User: What surface does this antibody Fv cover on its target, an acyl carrier protein from Myxococcia?

Target: MTDIKIKLAIEFSIAESDLEDGLAEYDELSVDSLIRQILDKSIAVDDIACTIVEGPNNLEEVDELRTASAAG

Starting design: VH: QVQLVQSGAEVKKPGASVKVSCKASGYTFTKRIIHWVRQAPGQGLEYMGWIRPKNGETNYAQKFQGRVTMTRDTSISTVYMEVRRLRSDDTAVYYCATRERSSYVWGQGTLVTVSS VL: DIVMTQSPSSLSASVGDRVTITCRASQNIYKYLHWYQHEPGKAPKLLIYAASNLAGGVTSRFSGSGSGTDFTLTISTLQPEDFATYYCLQSRSSIRTFGGGTKVDIK

Predicted starting complex, target first:
């Protein structure tokens, strides 16, 4: 049997403090890594690849948005 | 500021056990996993595993499966790492570590010497 | 566990040299590779995370590249303070693994 490949897009909003907590709880440095680890624990699938389609992928990018907003 | 303070150095004989503590402060203890890493004299860094203090979940590197136990006491914000059936090649400095934003905070290290 | 093969195990170089250190993973680890600088008796210091991102407070003389299985740390202009041992660390797996380390000696 050949493996079935599924691609999915997910959109959500999250408070910065909740993102920091999630990254620290799972020891991940980026959103795509965090989502991969959470899905890996919740779904019996060995090879989940996650990619950011839109929005910040890490706390540095979140900081850049805040800095740009303060300057603007 | 996030800080991890470890228990003091230990000297053990082969076959004994050692339990190293790592006390966390400066953050909500249950919200970050704690990693354990060791370095034997003249050797590289060796990853041992992690514990999630929220629920006590652990995962150990294959080399340590069956010999290492990690536990926590949330009332004092402390994790413990125990190595059983010590061998001379378990002589190392043992470190705990946790996340702080995009970086890590490391404990000061605990030297465990196993001499026959 | 994922095996990380780091090379060279040691090197000697002069101040001002360009130094290159490599790590190879036993399987695809995408970008989940980090570089640490370590002096014995001190805690390891993160230099590069996710293959190419410079950690806060780290000089731009350090850079990282690669993805998949082959990764490189580069020190563009070696300085006396860069005398240390360097490790790669993969975080693709729940169980992290370090490379064997590269000791950089001056001269």
């Amino acid at each position: 049997m050949t493996d079935i490949k599924i691609k999915l897009a997910i959109e959500f909003s999250i408070a910065e403090s909740d993102l920091e907590d999630g990254l620290a709880e799972y020891d991940e440095l980026s959103v795509d890594s965090l989502i991969r680890q959470i899905l890996d624990k919740s779904i019996a699938v060995d090879d989940i690849a996650c990619t950011i389609v839109e929005g910040p992928n890490n706390l540095e990018e979140v900081d850049e948005l805040r800095t740009a907003s303060a300057a603007g | 500021q996030v800080q991890l303070v470890q228990s003091g150095a230990e000297v053990k004989k082969p076959g004994a056990s050692v339990k190293v503590s790592c006390k966390a402060s400066g953050y909500t203890f249950t919200k970050r996993i704690i990693h354990w890493v060791r370095q034997a004299p003249g050797q590289g860094l060796e990853y041992m595993g992690w514990i999630r203090p929220k629920n006590g979940e652990t995962n150990y590197a294959q080399k340590f499966q069956g010999r290492v136990t990690m536990t926590r006491d949330t009332s004092i914000s402390t994790v413990y790492m125990e190595v059983r059936r010590l061998r001379s090649d378990d002589t190392a400095v043992y470190y705990c570590a946790t996340r702080e934003r995009s970086s890590y905070v490391w404990g000061q290290g605990t030297l465990v010497t196993v001499s026959s | 566990d994922i095996v990380m093969t780091q090379s060279p195990s040691s090197l000697s170089a002069s101040v001002g040299d360009r130094v290159t250190i490599t790590c190879r993973a036993s399987q695809n680890i995408y970008k989940y590779l980090h570089w640490y600088q370590h002096e014995p008796g001190k805690a390891p210091k993160l230099l590069i995370y996710a293959a190419s991102n410079l950690a806060g407070g780290v000089t731009s003389r350090f850079s990282g590249s690669g993805s998949g299985t082959d990764f490189t740390l580069t020190i563009s202009t070696l300085q006396p303070e860069d005398f240390a041992t360097y490790y790669c660390l993969q975080s693709r797996s729940s169980i992290r693994t370090f490379g064997g380390g590269t000791k950089v000696d001056i001269k």

Advisor: It covers a largely acidic face: the loop around D27 and L29, flanked by helices bearing E16, E20, E25, E60 and D63, with basic R36 and K41 nearby. All structures and binding verdicts here are computed, not measured. Numbering is sequential along each chain; binder residues are marked heavy or light, and unmarked ones are the target's.

User: Heavy K31 forms a salt bridge with D21, light Y49 rests against L29, and light R92 sits near the like-charged R36. How would you describe the impact of heavy K31Q, light Y49N and light R92K on binding?

Advisor: Negative, most likely. The prediction settles on no reliable pose. Losing a salt bridge and an aromatic contact could explain this, but the swaps cannot be separated.

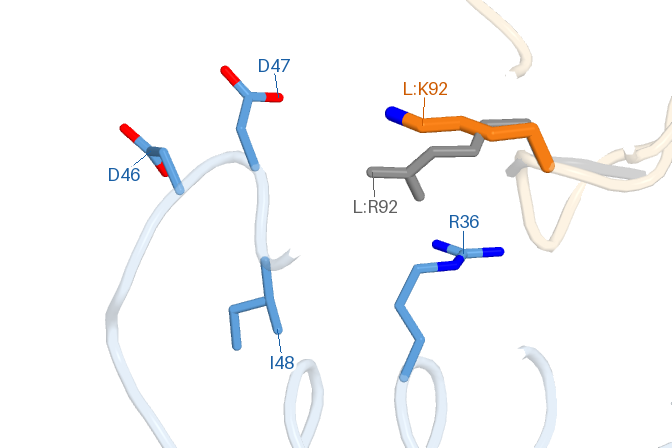
Light R92K near R36 and D47, with the old side chain gray, the new one orange and target residues blue. Dashes in these pictures mark polar contacts in a single prediction; the text counts only contacts that most of the models share.

User: Heavy Y104 in CDR-H3 hydrogen-bonds to D27, and light Y32 in CDR-L1 grazes S33 and R36. How would binding shift with heavy Y104K, light Y32F and light R92K?

Advisor: It would likely weaken. The binder's placement becomes uncertain. Lysine complements D27 in charge, but may be a poor substitute for tyrosine's ring and hydroxyl.

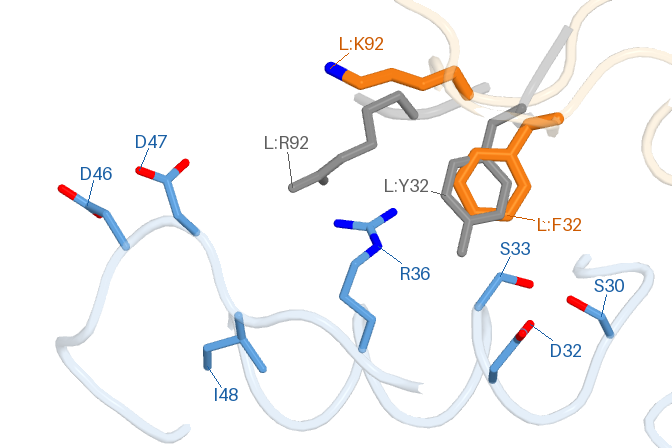
Light Y32F and light R92K near S33, R36 and D47.

User: Suppose light Y49F alone were present, at the framework position against L29. Would this be a poorer binder?

Advisor: No, it is predicted to be about as good, and the swap is not kept. Phenylalanine lies against L29, N58 and E60, suggesting that the hydroxyl is dispensable here.

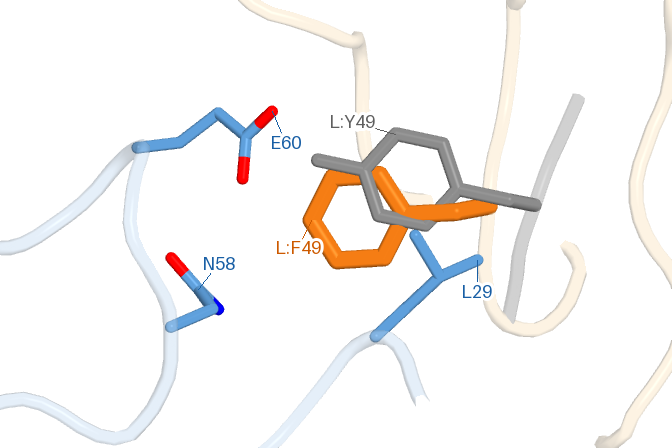
Light Y49F beside L29, N58 and E60.

User: Can you tell me how binding shifts, if at all, with heavy Y104P and light Y49R, replacing the tyrosines on D27 and L29?

Advisor: It shifts downward in the prediction, and no convincing complex forms. Proline may distort CDR-H3, while arginine puts a charge beside a hydrophobic leucine; either could be responsible.

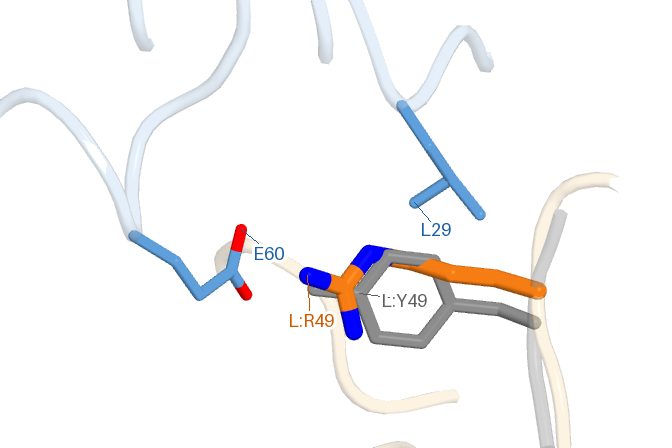
Light Y49R beside L29 and E60.

User: Heavy R32 in CDR-H1 leans on A24. Give a verdict on heavy R32L: tighter, looser, or the same?

Advisor: Looser, as modelled, with the pose in doubt. Leucine could also pack against alanine, so the old contact does not explain the loss.

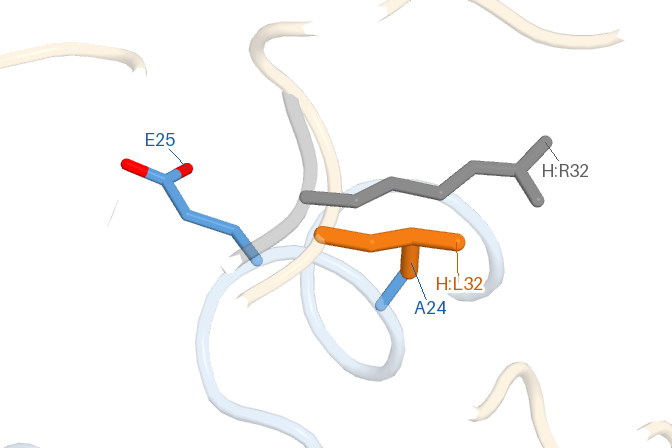
Heavy R32L, laid onto the earlier design's pose, near A24 and E25.

User: In CDR-H3, heavy R101 forms salt bridges with E16, E20 and D63, and heavy S102 hydrogen-bonds to E60. Tell me if heavy R101K with heavy S102N compromises binding.

Advisor: Yes, predicted binding is compromised, and no dependable pose emerges. Lysine may be unable to span the carboxylates as arginine's broad guanidinium does, though the asparagine could also contribute.

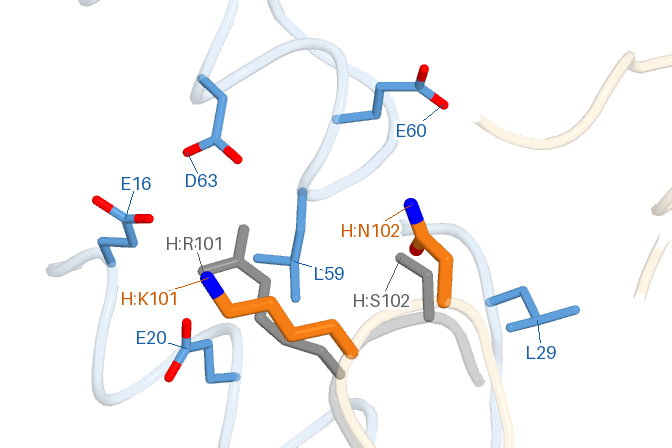
Heavy R101K and heavy S102N among E16, E20, E60 and D63.

User: Light Y30 in CDR-L1 hydrogen-bonds to D47. What is the impact of light Y30N, together with light Y32V near S33 and light Y49F on L29?

Advisor: Negligible, most likely, so the start remains the running best. Light N30 has no steady partner, light V32 only brushes S33, and light F49 again reaches N58 and E60. The D47 hydrogen bond seems expendable, unless those gains offset its loss.

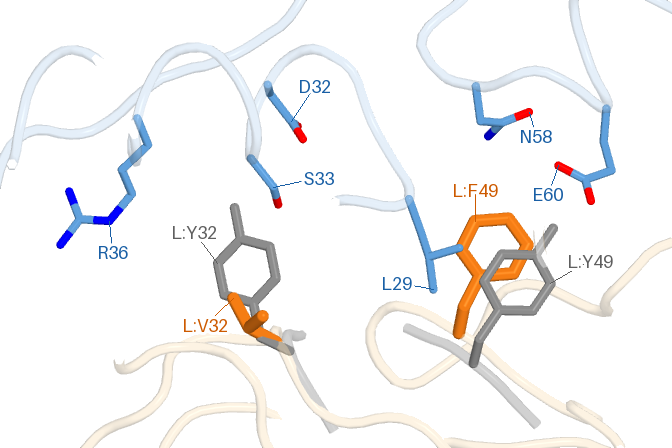
Light Y49F and light Y32V near L29, S33, N58 and E60.

User: How would binding shift with heavy R101L at the acidic cluster, plus light Y30F by D47 and light Y32V by S33?

Advisor: It would likely weaken. The binder cannot be placed with confidence. Both light positions tolerate change in the previous trial, so suspicion falls on the leucine, which cannot form salt bridges.

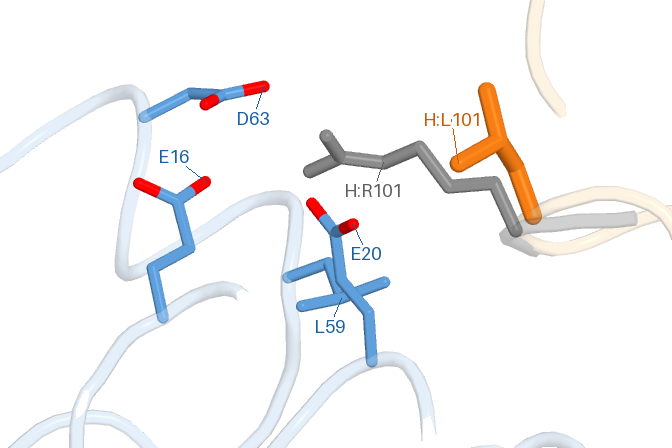
Heavy R101L among E16, E20, L59 and D63.

User: Suppose only light Y32F and light R92K were present, both at positions near R36. Would this be a poorer binder?

Advisor: No, about as good in the prediction, and neither swap is adopted. Light F32 lies against R36, while light K92 makes no lasting contact. The second trial differs only by heavy Y104K, which ties the loss there to that swap.

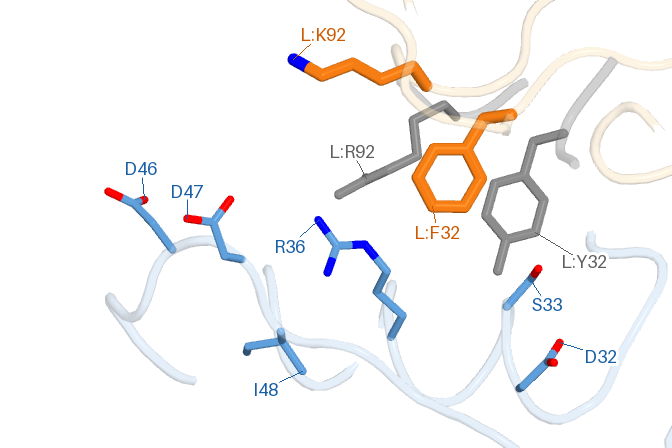
Light Y32F and light R92K beside S33, R36 and D47.

User: Heavy I33 in CDR-H1 touches D27, and light Y32 only skims S33 and R36. How does binding shift, if at all, with heavy I33W and light Y32D?

Advisor: Predicted binding shifts sharply upward, making this the running best. Heavy W33 covers Y26 and D27 and hydrogen-bonds to the E25 backbone. Light D32 gains a salt bridge with R36 and a hydrogen bond to S33, despite the nearby negative E28. The larger ring and the charge pair plausibly outweigh some packing lost elsewhere on A24 and D27, but neither swap can be credited alone.

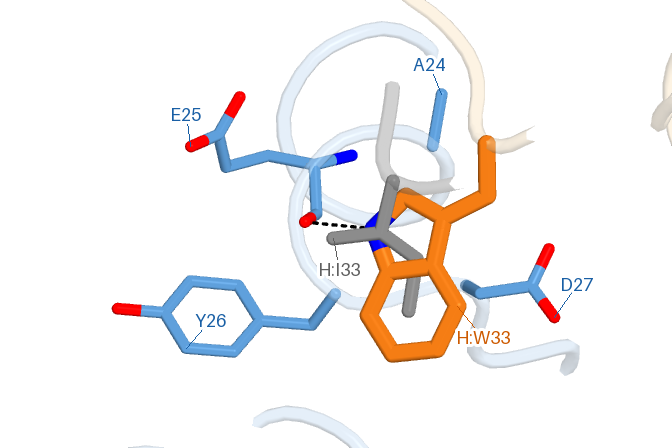
Heavy I33W beside E25, Y26 and D27.

User: Light N53 in CDR-L2 hardly reaches N58 and E61. Your verdict on adding light N53H: tighter, looser, or the same?

Advisor: The same, as computed, so the running best stands. Histidine hydrogen-bonds to N58, but such a peripheral bond may do little more than replace one to water.

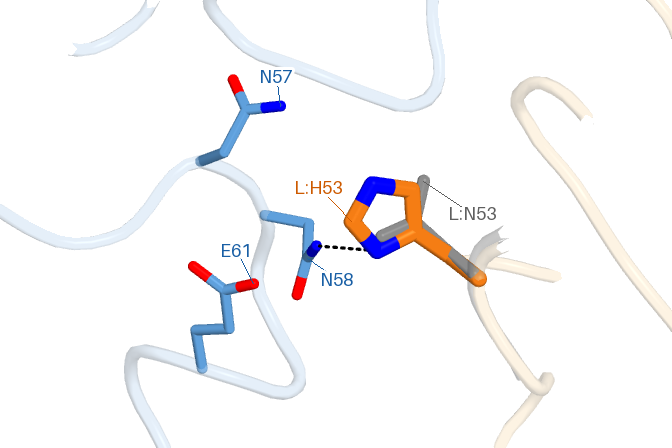
Light N53H near N58 and E61.

User: Heavy S102 still hydrogen-bonds to E60. Tell me if heavy S102Q compromises binding.

Advisor: It doesn't; it strengthens predicted binding and joins the running best. Glutamine hydrogen-bonds to the L29 backbone and lies along L59 and E60, probably thanks to its longer reach. Heavy Y104 also gains contact with L29, and the backbone of light G56 bonds to E60.

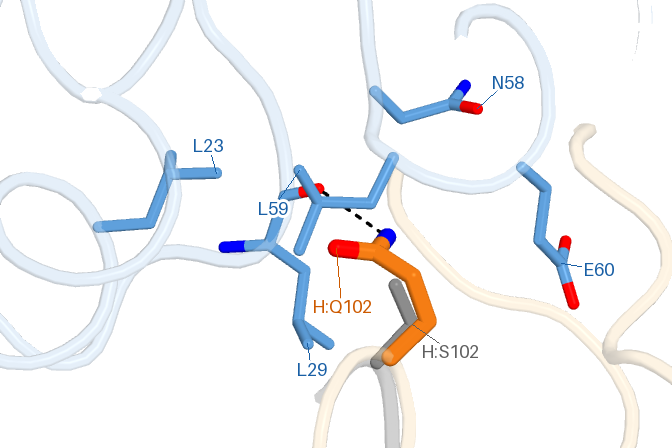
Heavy S102Q among L29, L59 and E60.

User: Heavy R99 in CDR-H3 now nestles against L23, A24 and L29 and hydrogen-bonds to the E28 backbone. Light Y30 contacts R36 and D47. How would you describe the impact of heavy R99F with light Y30F?

Advisor: Strongly negative, most likely, with no trustworthy pose. A rigid ring at heavy 99 cannot supply arginine's hydrogen bond, a plausible cause, although two swaps are involved.

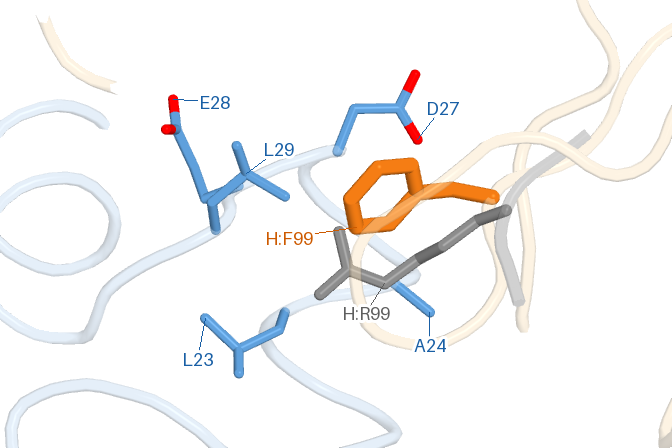
Heavy R99F near L23, A24, E28 and L29.

User: How would binding shift with heavy R99K at that same site, plus light G56N in CDR-L2, where glycine's backbone bonds to E60?

Advisor: It would likely weaken greatly. Lysine keeps the E28 backbone bond and touches D27, E28 and L29, but leaves L23 and A24. Light N56 scarcely meets E60, and heavy R101 loses a hydrogen bond to the L59 backbone. Either swap may be at fault; preserving charge does not seem sufficient.

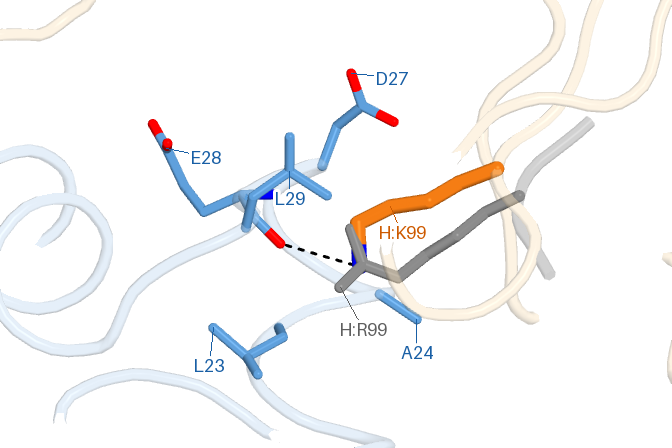
Heavy R99K near L23, A24, D27, E28 and L29.

User: Light Y30 lies against R36 and bonds to D47, light N53 grazes N58 and E61, and light R92 now pairs with D40. Suppose light Y30F, light N53H and light R92K were present. Would this be a poorer binder?

Advisor: No, a better one by prediction, and the swaps are all kept. Light F30 spreads over R36, D47 and A49, light K92 forms a salt bridge with D47, and light H53 remains marginal. Removing the hydroxyl may free D47 for the lysine, though no trial isolates that effect.

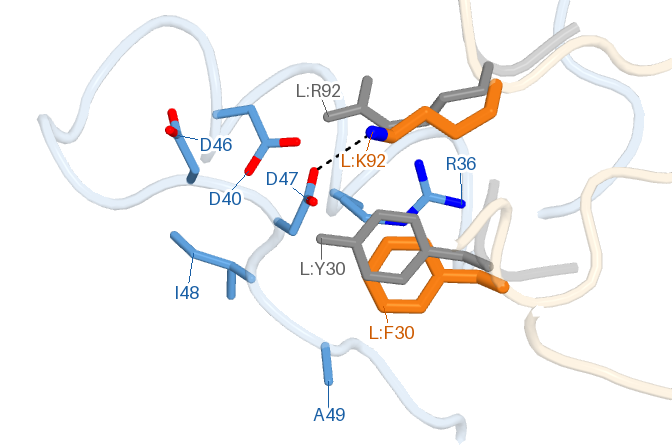
Light Y30F and light R92K among R36, D40, D47 and A49.

User: Which design is best overall?

Advisor: The one carrying heavy I33W, heavy S102Q, light Y30F, light Y32D, light N53H and light R92K. It is predicted to bind far better than the start, with a confidently modelled interface.

Final design: VH: QVQLVQSGAEVKKPGASVKVSCKASGYTFTKRWIHWVRQAPGQGLEYMGWIRPKNGETNYAQKFQGRVTMTRDTSISTVYMEVRRLRSDDTAVYYCATRERQSYVWGQGTLVTVSS VL: DIVMTQSPSSLSASVGDRVTITCRASQNIFKDLHWYQHEPGKAPKLLIYAASHLAGGVTSRFSGSGSGTDFTLTISTLQPEDFATYYCLQSKSSIRTFGGGTKVDIK

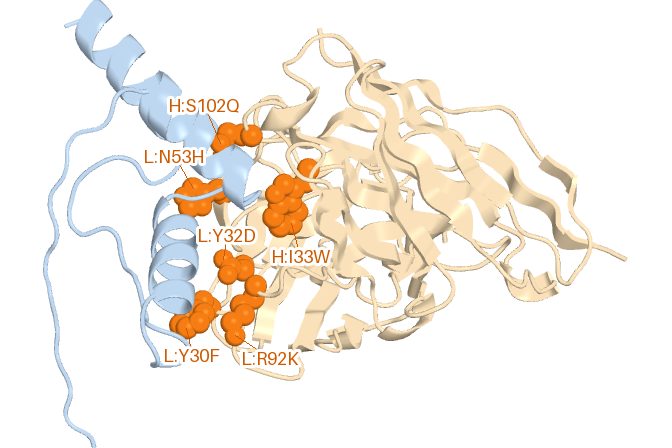
The whole final complex, with the target pale blue, the binder pale orange and side chains that differ from the start as orange spheres.

User: What does this target want from a binder?

Advisor: The predictions favor positive side chains facing its acidic helices: heavy R101 at E16, E20 and D63, heavy K31 at D21, and heavy R52 and heavy K54 at E25. Around the D27 loop, they favor rings and hydrogen-bond donors, supplied by heavy W33, heavy H35, heavy Y104 and light R96. Long side chains that reach the loop's backbone suit it too, as with heavy R99 and heavy Q102.

The light chain fares best with an aromatic at 49 over L29, an aspartate at 32 facing R36, and phenylalanine at 30 with lysine at 92 around D47, though much of this evidence comes from combined swaps.

The predictions argue against heavy R32L and against replacing heavy R99, heavy R101 or heavy Y104, and suggest caution at light G56. Even on this acidic surface, shape and reach appear to matter alongside charge, so lysine is no safe stand-in for the CDR-H3 arginines.